The surface this nanobody covered was a largely helical patch, bordered by loops and a short strand, on an HD/PDEase domain-containing protein from Thermoprotei. All structures here were modelled, and every reported effect on binding came from computation, not experiment.

Target sequence: MSVISKELIEKWKQYDPFVGELVNIIEKDEEVKALLEMSNINAVGRLGYNDHGPVHAKIVAGTSLEILGLLLKKNVELTTLKQGTAKNLDEVKFILVMASYLHDIGNSIHREYHEAIGSLLAKDIVDRIIQSMFPNIGPRRYFLRQEILSAIFSTEMETKPLTLEASIVKLADGLDMSEGRARLPYKMGKVDMHSLSALNVKRVQLTCDETVPIVVEVFLGDMAGFFQVERVLLPKLESGKLKGMVRIDIFDSKNNKVFSVAT

Starting nanobody, numbered sequentially along its chain: QVQLQESGGGLVQAGGSLRLSCAASGSTSNIAYNGWYRQAPGKEREQVAGIIKTGRTVYADSVKGRFTISRDNDTVYLQMNSLKPEDTAVYYCAAVRLLDPDTGLVLKYWGQGTQVTVSS

Folding the sequences together gives this model.
Amino acid sequence: MSVISKELIEKWKQYDPFVGELVNIIEKDEEVKALLEMSNINAVGRLGYNDHGPVHAKIVAGTSLEILGLLLKKNVELTTLKQGTAKNLDEVKFILVMASYLHDIGNSIHREYHEAIGSLLAKDIVDRIIQSMFPNIGPRRYFLRQEILSAIFSTEMETKPLTLEASIVKLADGLDMSEGRARLPYKMGKVDMHSLSALNVKRVQLTCDETVPIVVEVFLGDMAGFFQVERVLLPKLESGKLKGMVRIDIFDSKNNKVFSVAT
Amino acid sequence: QVQLQESGGGLVQAGGSLRLSCAASGSTSNIAYNGWYRQAPGKEREQVAGIIKTGRTVYADSVKGRFTISRDNDTVYLQMNSLKPEDTAVYYCAAVRLLDPDTGLVLKYWGQGTQVTVSS
Repeated sequence: MSVISKELIEKWKQYDPFVGELVNIIEKDEEVKALLEMSNINAVGRLGYNDHGPVHAKIVAGTSLEILGLLLKKNVELTTLKQGTAKNLDEVKFILVMASYLHDIGNSIHREYHEAIGSLLAKDIVDRIIQSMFPNIGPRRYFLRQEILSAIFSTEMETKPLTLEASIVKLADGLDMSEGRARLPYKMGKVDMHSLSALNVKRVQLTCDETVPIVVEVFLGDMAGFFQVERVLLPKLESGKLKGMVRIDIFDSKNNKVFSVAT
Repeated sequence: QVQLQESGGGLVQAGGSLRLSCAASGSTSNIAYNGWYRQAPGKEREQVAGIIKTGRTVYADSVKGRFTISRDNDTVYLQMNSLKPEDTAVYYCAAVRLLDPDTGLVLKYWGQGTQVTVSS
């Protein structure tokens, strides 16, 4: 059982040397840092949306790796390994982490079409980091890069992911609906309806059971948070290759299970 | 902006029934979720029932099988059957307006509340 938070990626960095090296390289890259900060300036500061910067990137990356772990525990076959566009699990983890960290960078230009914009912006960044992490990969670097760009592109709500790995990133993006992310900007003197922040999703947990590889446990501060599950999480899940592998269990503010949705 | 007006509260004997109504006016086309909440004296406000635009409903454990939420255009109803003294509370309706479907950015509106008193 894993609570979705920015701490998940820190746990992975500590216990997986490949992830540790990769995250260090990404977080020290001056362009990545600038694009994530600029994305947050545009999306949050100028448009009033939720966090789309470095904290969100960490949450999505850690969540993607947790989902990978659950799928591997159940011997689920990964698209990129089956088809040879990734050679081993380190390359799969590379796809997930890179796509997670970079999926929102298109917001550095504009929220509109940011998934498509971001997939193109990411090309040179991904090439640079591949050269650092895999200097002897050869021409396979182009296939590995394209898997990352495709995953970024597929985070767009209406776009159907082409791989299980892209589906993982899309689901992980949808799972960042914790209380901290759901806060609204209020510097302009919002009405008392700011009690919505107390009514949002309090936490999300990942586990598994005998029936499905992935159980998503959503703890609501208020049943109104169920709207976000239905309008944001379910469509992202149903668009991809994880359909049939996930059950969503919803708990009320007293931690009673009030609803369950199977895919 | 959305304005909500509750009606239908009152005094009823245990085992009886009441039907609460919540009329919504204003910019109602973007309401994605409607809910009923209640607050008894000395207690925290608790969730009773909710309905989303697609018709799916959720209920608190304490009212399942006794209460039914429904919606007809801009009016949301709470049919309360087999009422118990512990159902005594001020009942509030709420509406959640969708601002951005991509992120689920929302605003929540409240009614003024209507008293329901269940006597033994």

At the outset, the binder's CDR1 and CDR2 loops lay against target residues Met223, Ala224, Phe226, Phe227 and Glu230. CDR3 reached Phe227 and Tyr49, and framework Tyr37 and Gln47 met the target's Asp222. Each step below made swaps in the binder and was compared with the running best.

With Tyr33His, Asp102Ser, Thr103Ile and Val106Ser in place, the binder was predicted to bind worse. Tyr33 had rested on the target's Met223 and Ala224, Val106 on Phe227 and Thr103 on Tyr49, while Asp102 had only grazed Arg111. The variant had no reliable pose, so its contacts could not be read. More polar residues at 33 and 106 may have suited their greasy partners poorly. The starting design remained the running best.

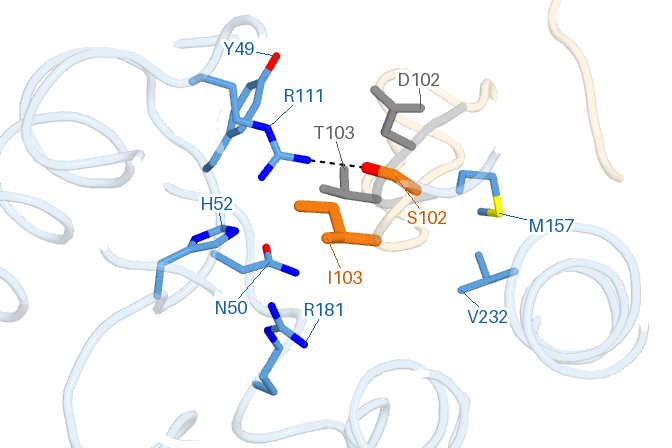
Thr103Ile and Asp102Ser near target Tyr49 and Arg111, with old side chains in gray, new ones in orange and target residues in blue. These views use one predicted model apiece and draw its polar contacts as dashes; the text follows the consensus of the predictions, so the two can differ.

With Ile52Ser, Lys53Ala, Thr54Lys and Gly104Leu, predicted affinity rose. In CDR2, Ser52 kept isoleucine's contact with target Phe226 and added a hydrogen bond to Glu230, a natural partner for a hydroxyl. Lys54 lay against Glu230 but gave up threonine's hydrogen bond, and position 53 stayed clear of the target. In CDR3, Leu104 reached target Met177, where glycine had made no lasting contact. No swap could be credited alone, and all four entered the running best.

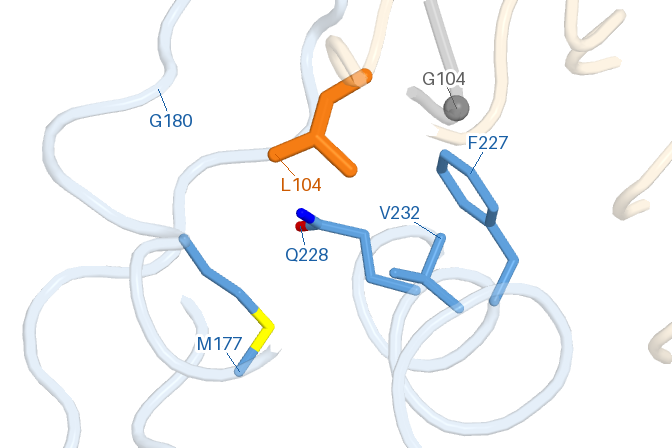
Gly104Leu beside target Met177, Phe227, Gln228 and Val232.

Under Ser52Lys, Thr103Ser, Leu104Asn and Lys108Met, modelled binding was far worse. No trustworthy pose emerged. The swaps removed the serine that bonded to target Glu230, the leucine on Met177 and the charge that paired with Asp222, so there were several possible causes. Thr103 had by then lost steady contact with the target. The variant was dropped.

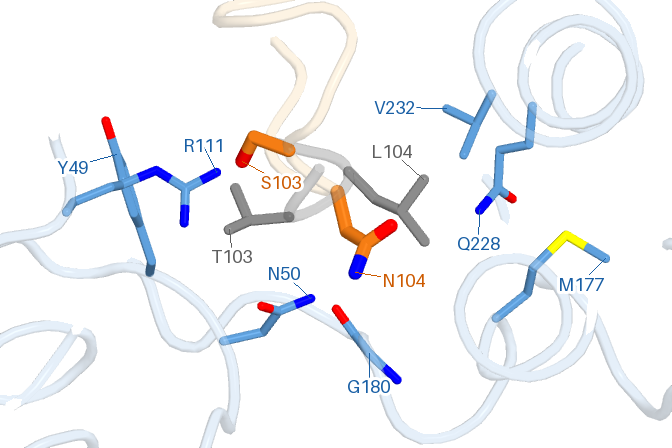
Leu104Asn and Thr103Ser, laid onto the earlier design's pose, near target Tyr49, Met177 and Gln228.

Carrying Ser52Arg, Arg56Val, Asp100Tyr and Thr103His, the binder was expected to bind much more weakly. Again its placement was uncertain. Arg56 had lain on target Phe226 and Phe259 while forming a salt bridge with Glu230, and Asp100 had touched Tyr49 and paired with Arg111. Neither uncharged replacement could form such a bridge. None of these swaps was kept.

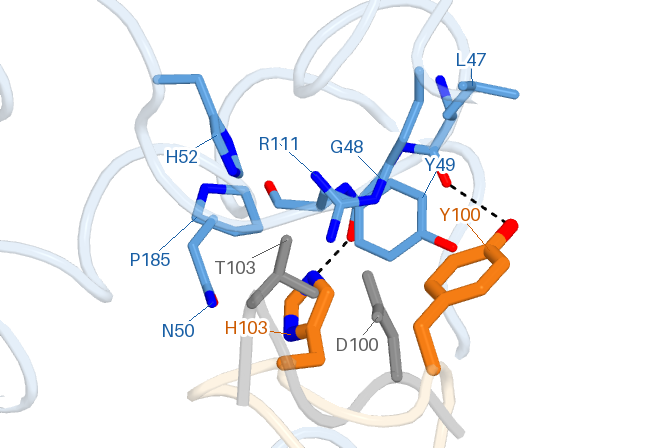
Thr103His and Asp100Tyr near target Gly48, Tyr49 and Arg111.

With Lys54Asn and Leu105Ser, computed affinity fell. Asn54 gained a hydrogen bond to target Glu230, but Ser105 left the Tyr49 ring that leucine had covered and only brushed Met193 and His194. The binder shifted, losing the contact of Val58 with Phe226 and bringing its Asp61 near the target's like-charged Asp252. Those costs apparently outweighed the new bond, and the running best stood.

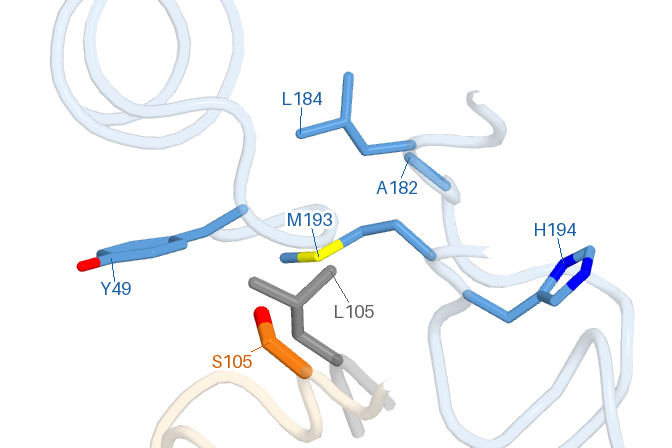
Leu105Ser among target Tyr49, Met193 and His194.

Under Ser52Gln and Val106Trp, predicted binding was far poorer. The model could not settle on a pose. Ser52 had fitted against target Phe226 and Glu230, and Val106 now sat against Ser197. Both replacements were considerably larger, so crowding was a plausible cause. The pair was discarded.

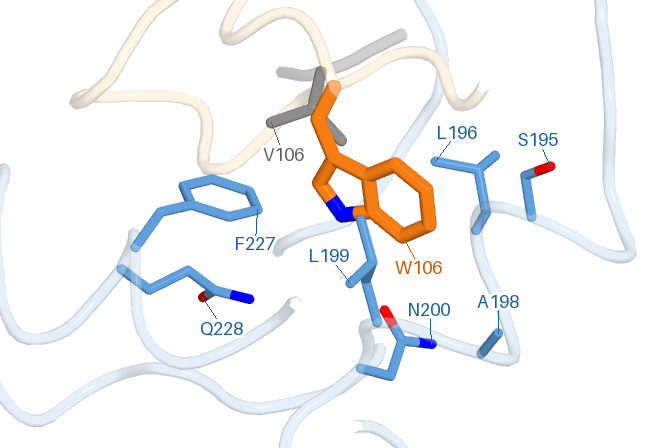
Val106Trp near target Leu196, Leu199 and Phe227.

With Ser52His and Asp100Trp in place, the binder was predicted to bind far worse. This variant also lacked a dependable pose. Histidine put a ring where a small hydroxyl had met target Glu230, and tryptophan removed the charge facing Arg111. Neither was carried forward.

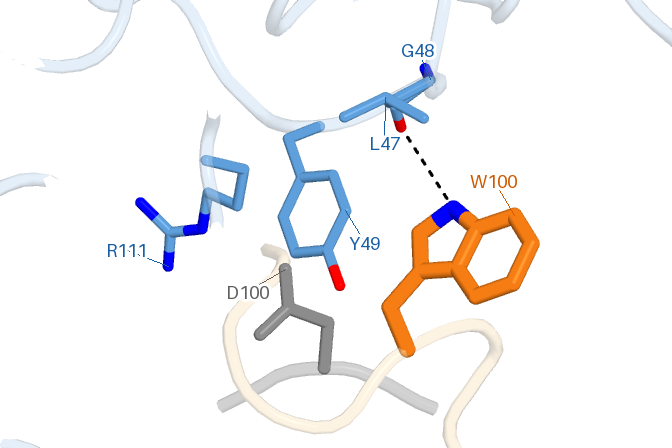
Asp100Trp beside target Tyr49 and Arg111.

With Lys54Arg and Val96Ile, predicted affinity stayed about where it was. Arg54 leaned on target Glu230 as lysine had, and Ile96 in CDR3 added Ala224 to its contact with Phe227. The pose shifted, bringing binder Val58 onto Val258 but breaking the hydrogen bond from Gln47 to the Gly221 backbone. Gains and losses seemed to cancel, and the running best was unchanged.

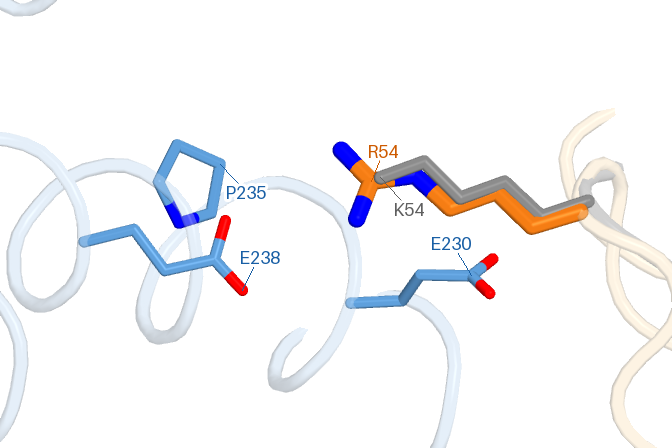
Lys54Arg near target Glu230, Pro235 and Glu238.

Under Tyr33Phe and Val106Ala, modelled binding was far better. Phe33 in CDR1 kept target Met223, Ala224 and Phe226, though not Phe227, while Ala106 moved from Ser197 onto Phe227. The backbone at binder positions 53 and 54 now hydrogen-bonded to Glu230, and Val58 reached Val258, although Leu104 left Met177. Shedding a hydroxyl on a nonpolar patch and trimming position 106 may together have let the binder seat more closely. Both swaps joined the running best.

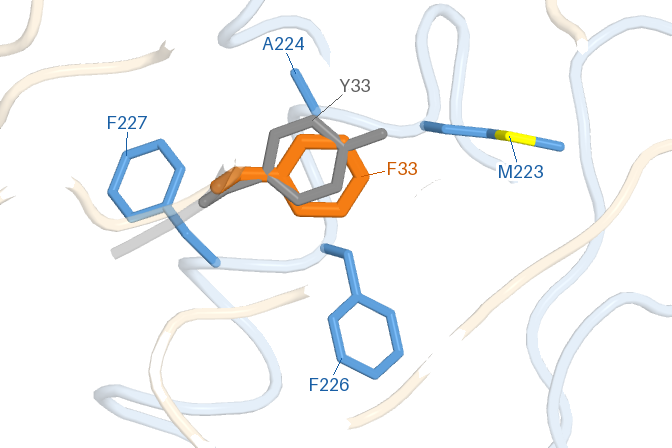
Tyr33Phe against target Met223, Ala224, Phe226 and Phe227.

With Ala32Pro and Leu105Pro in place, the binder was expected to bind far less well. Pro32 still touched target Phe227, and Pro105 reached Tyr49, where leucine no longer had a steady contact. However, the backbone bond from Ala53 to Glu230 disappeared. Proline restricts the backbone and may have distorted either loop, though the contacts alone hardly explained so large a drop. Both swaps were rejected.

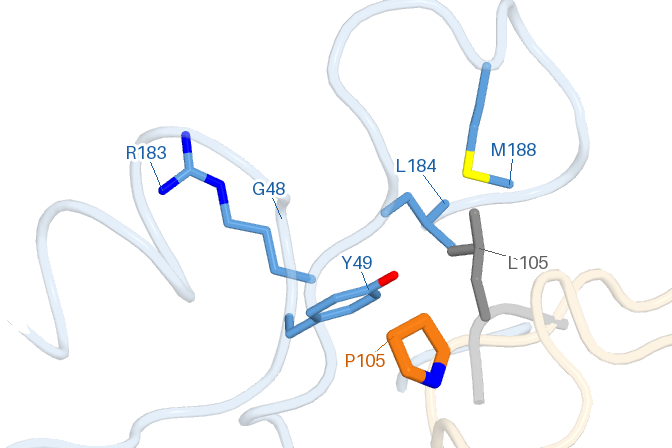
Leu105Pro near target Gly48, Tyr49 and Leu184.

With Ala53Gly, Arg56Asp, Leu98Val and Lys108Asn, computed affinity fell sharply. Gly53 kept the backbone bond to target Glu230, and Val98 stayed on Phe227. Asp56 still touched Phe226 and Phe259, but it set a negative charge beside Glu230 in place of a salt bridge. Asn108 lay on Ser195 and Leu196, without lysine's bridge to Asp222. Losing both charge pairs probably hurt, and the variant was set aside.

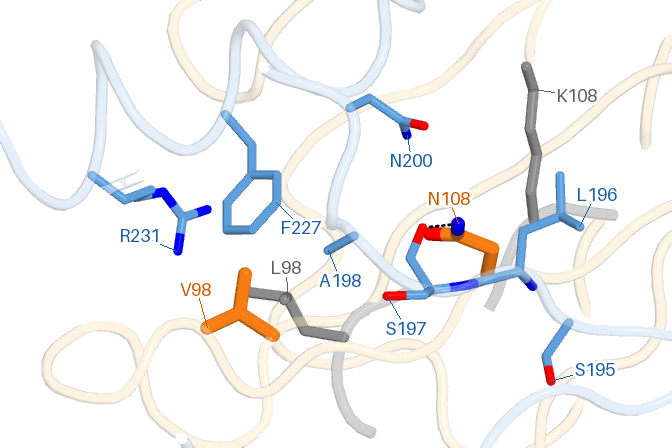
Lys108Asn and Leu98Val near target Ser195, Leu196 and Phe227.

Under Val58Tyr and Leu98Gly, predicted binding was worse. Tyr58 held target Met223 and Val258 but lost Phe226, as did binder Phe33. Gly98, with no side chain, gave up Phe227 and merely skimmed Arg231. Both exposed aromatic rings were thus less well covered, which new contacts elsewhere apparently did not repay. The running best stayed.

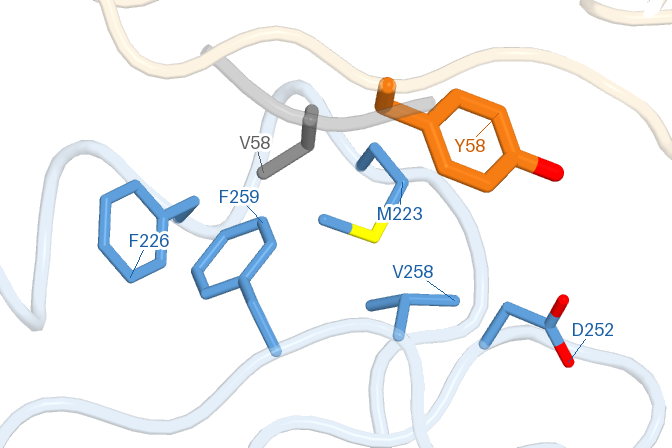
Val58Tyr among target Met223, Phe226, Val258 and Phe259.

With Leu98Gln and Ala106Val in place, the binder was predicted to bind much worse. Gln98 traded nonpolar contact with target Phe227 for a hydrogen bond to Arg231. Val106 still touched Phe227, but the bond from Ala53 to Glu230 was lost. An exposed hydrogen bond competes with water and may have been a poor exchange, though the return to valine could also have mattered. Neither swap was retained.

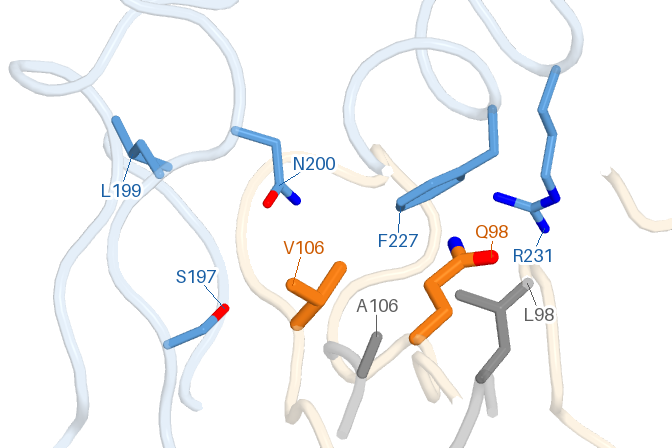
Ala106Val and Leu98Gln near target Ser197, Phe227 and Arg231.

With Ser52Arg and Asp102Glu, expected affinity dropped steeply. No credible pose was found. Asp102 had scarcely met target Arg111, and glutamate kept its charge, so suspicion fell on the long arginine replacing serine against Phe226 and Glu230. Every enlargement of Ser52 had left the pose uncertain, although always alongside other swaps. The running best kept its serine and aspartate.

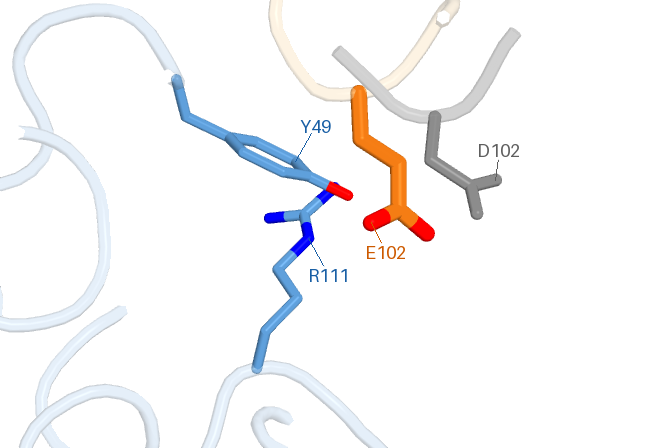
Asp102Glu, laid onto the earlier design's pose, near target Tyr49 and Arg111.

Under Phe33Leu and Lys108Arg, modelled binding was much weaker. Leu33 kept target Met223 and Ala224 but no longer reached Phe226. Arg108 preserved the salt bridge to Asp222 yet lost lysine's contacts with Ser195 and Ala198. Both backbone bonds from binder positions 53 and 54 to Glu230 also vanished. Matching hydrophobicity and charge was seemingly not enough without matching shape, and the pair was dropped.

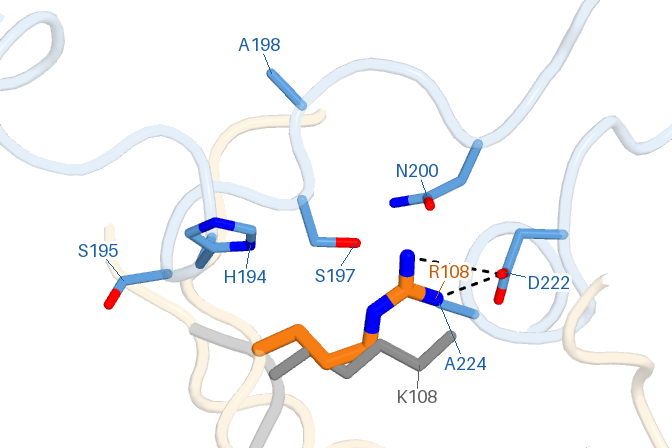
Lys108Arg near target Ser195, Ala198 and Asp222.

Bearing Phe33Val and Ala106Gln, the binder was predicted to bind far more weakly. Val33 touched Phe227 instead of the target's Met223, Ala224 and Phe226. Gln106 left Phe227 to hydrogen-bond with Ser197 and rest on Leu199. The binder moved, and Ala32 lost Phe227, Ser52 lost Phe226 and Ala53 lost its bond to Glu230. The new polar contacts appeared to come at the expense of the central ones, so neither swap was adopted.

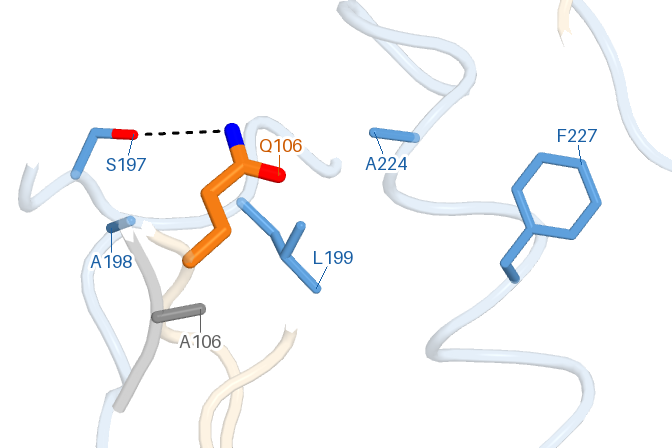
Ala106Gln near target Ser197, Leu199 and Phe227.

With Ala32Val and Val58Leu, predicted affinity rose. Val32 stayed on target Phe227 with a larger nonpolar side chain. Leu58 kept Met223, Phe226 and Val258 and extended to Phe259, while framework Lys64 gained a hydrogen bond to the target's Lys257 backbone. These modest enlargements plausibly filled space without displacing established contacts. Both were carried forward.

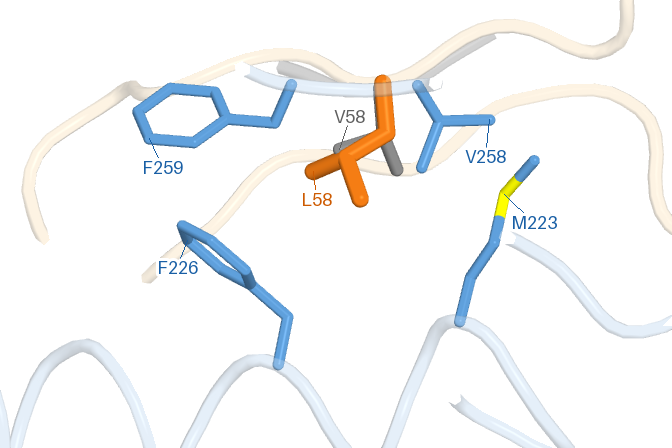
Val58Leu against target Met223, Phe226, Val258 and Phe259.

That design was the best overall, with a confidently modelled interface and far better predicted binding than the start. It combined Ala32Val, Tyr33Phe, Ile52Ser, Lys53Ala, Thr54Lys, Val58Leu, Gly104Leu and Val106Ala.

Final sequence: QVQLQESGGGLVQAGGSLRLSCAASGSTSNIVFNGWYRQAPGKEREQVAGISAKGRTLYADSVKGRFTISRDNDTVYLQMNSLKPEDTAVYYCAAVRLLDPDTLLALKYWGQGTQVTVSS

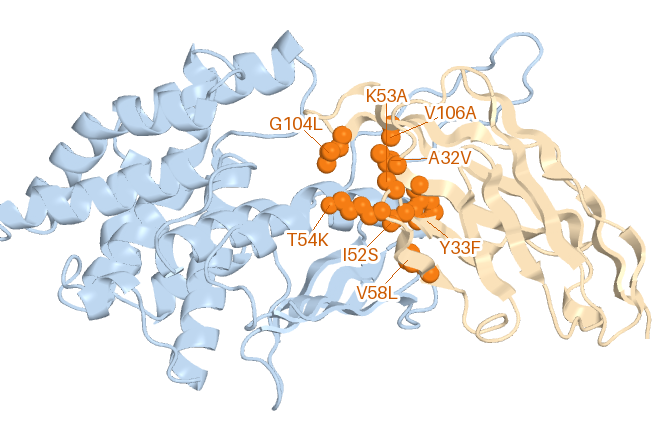
The whole final complex, with the target in pale blue, the binder in pale orange and side chains that differ from the start as orange spheres.

For this target, the predictions favored close nonpolar cover of the helical patch. The target's Met223, Ala224 and Phe226 were best served by phenylalanine at binder position 33, with leucine at 58 extending the cover to Val258 and Phe259. Target Phe227 was surrounded by aliphatic binder residues: Val32, Val96, Leu98, Leu104 and a small Ala106.

Two acidic target residues anchored that patch. Glu230 was met by a small hydroxyl at binder position 52, the backbone of 53 and 54, and a positive Arg56. Asp222 was met by the binder's Lys108 and Tyr37, with Gln47 holding the neighboring backbone.

The predictions disfavored long or bulky polar residues at 52, a nonaromatic residue at 33, a large one at 106, shortened or polar replacements for Leu98, prolines at 32 and 105, and loss of the positive charges at 56 and 108. Because swaps always came in groups, these preferences remain inferences. Across them, new hydrogen bonds did not make up for uncovering the target's Phe226 or Phe227.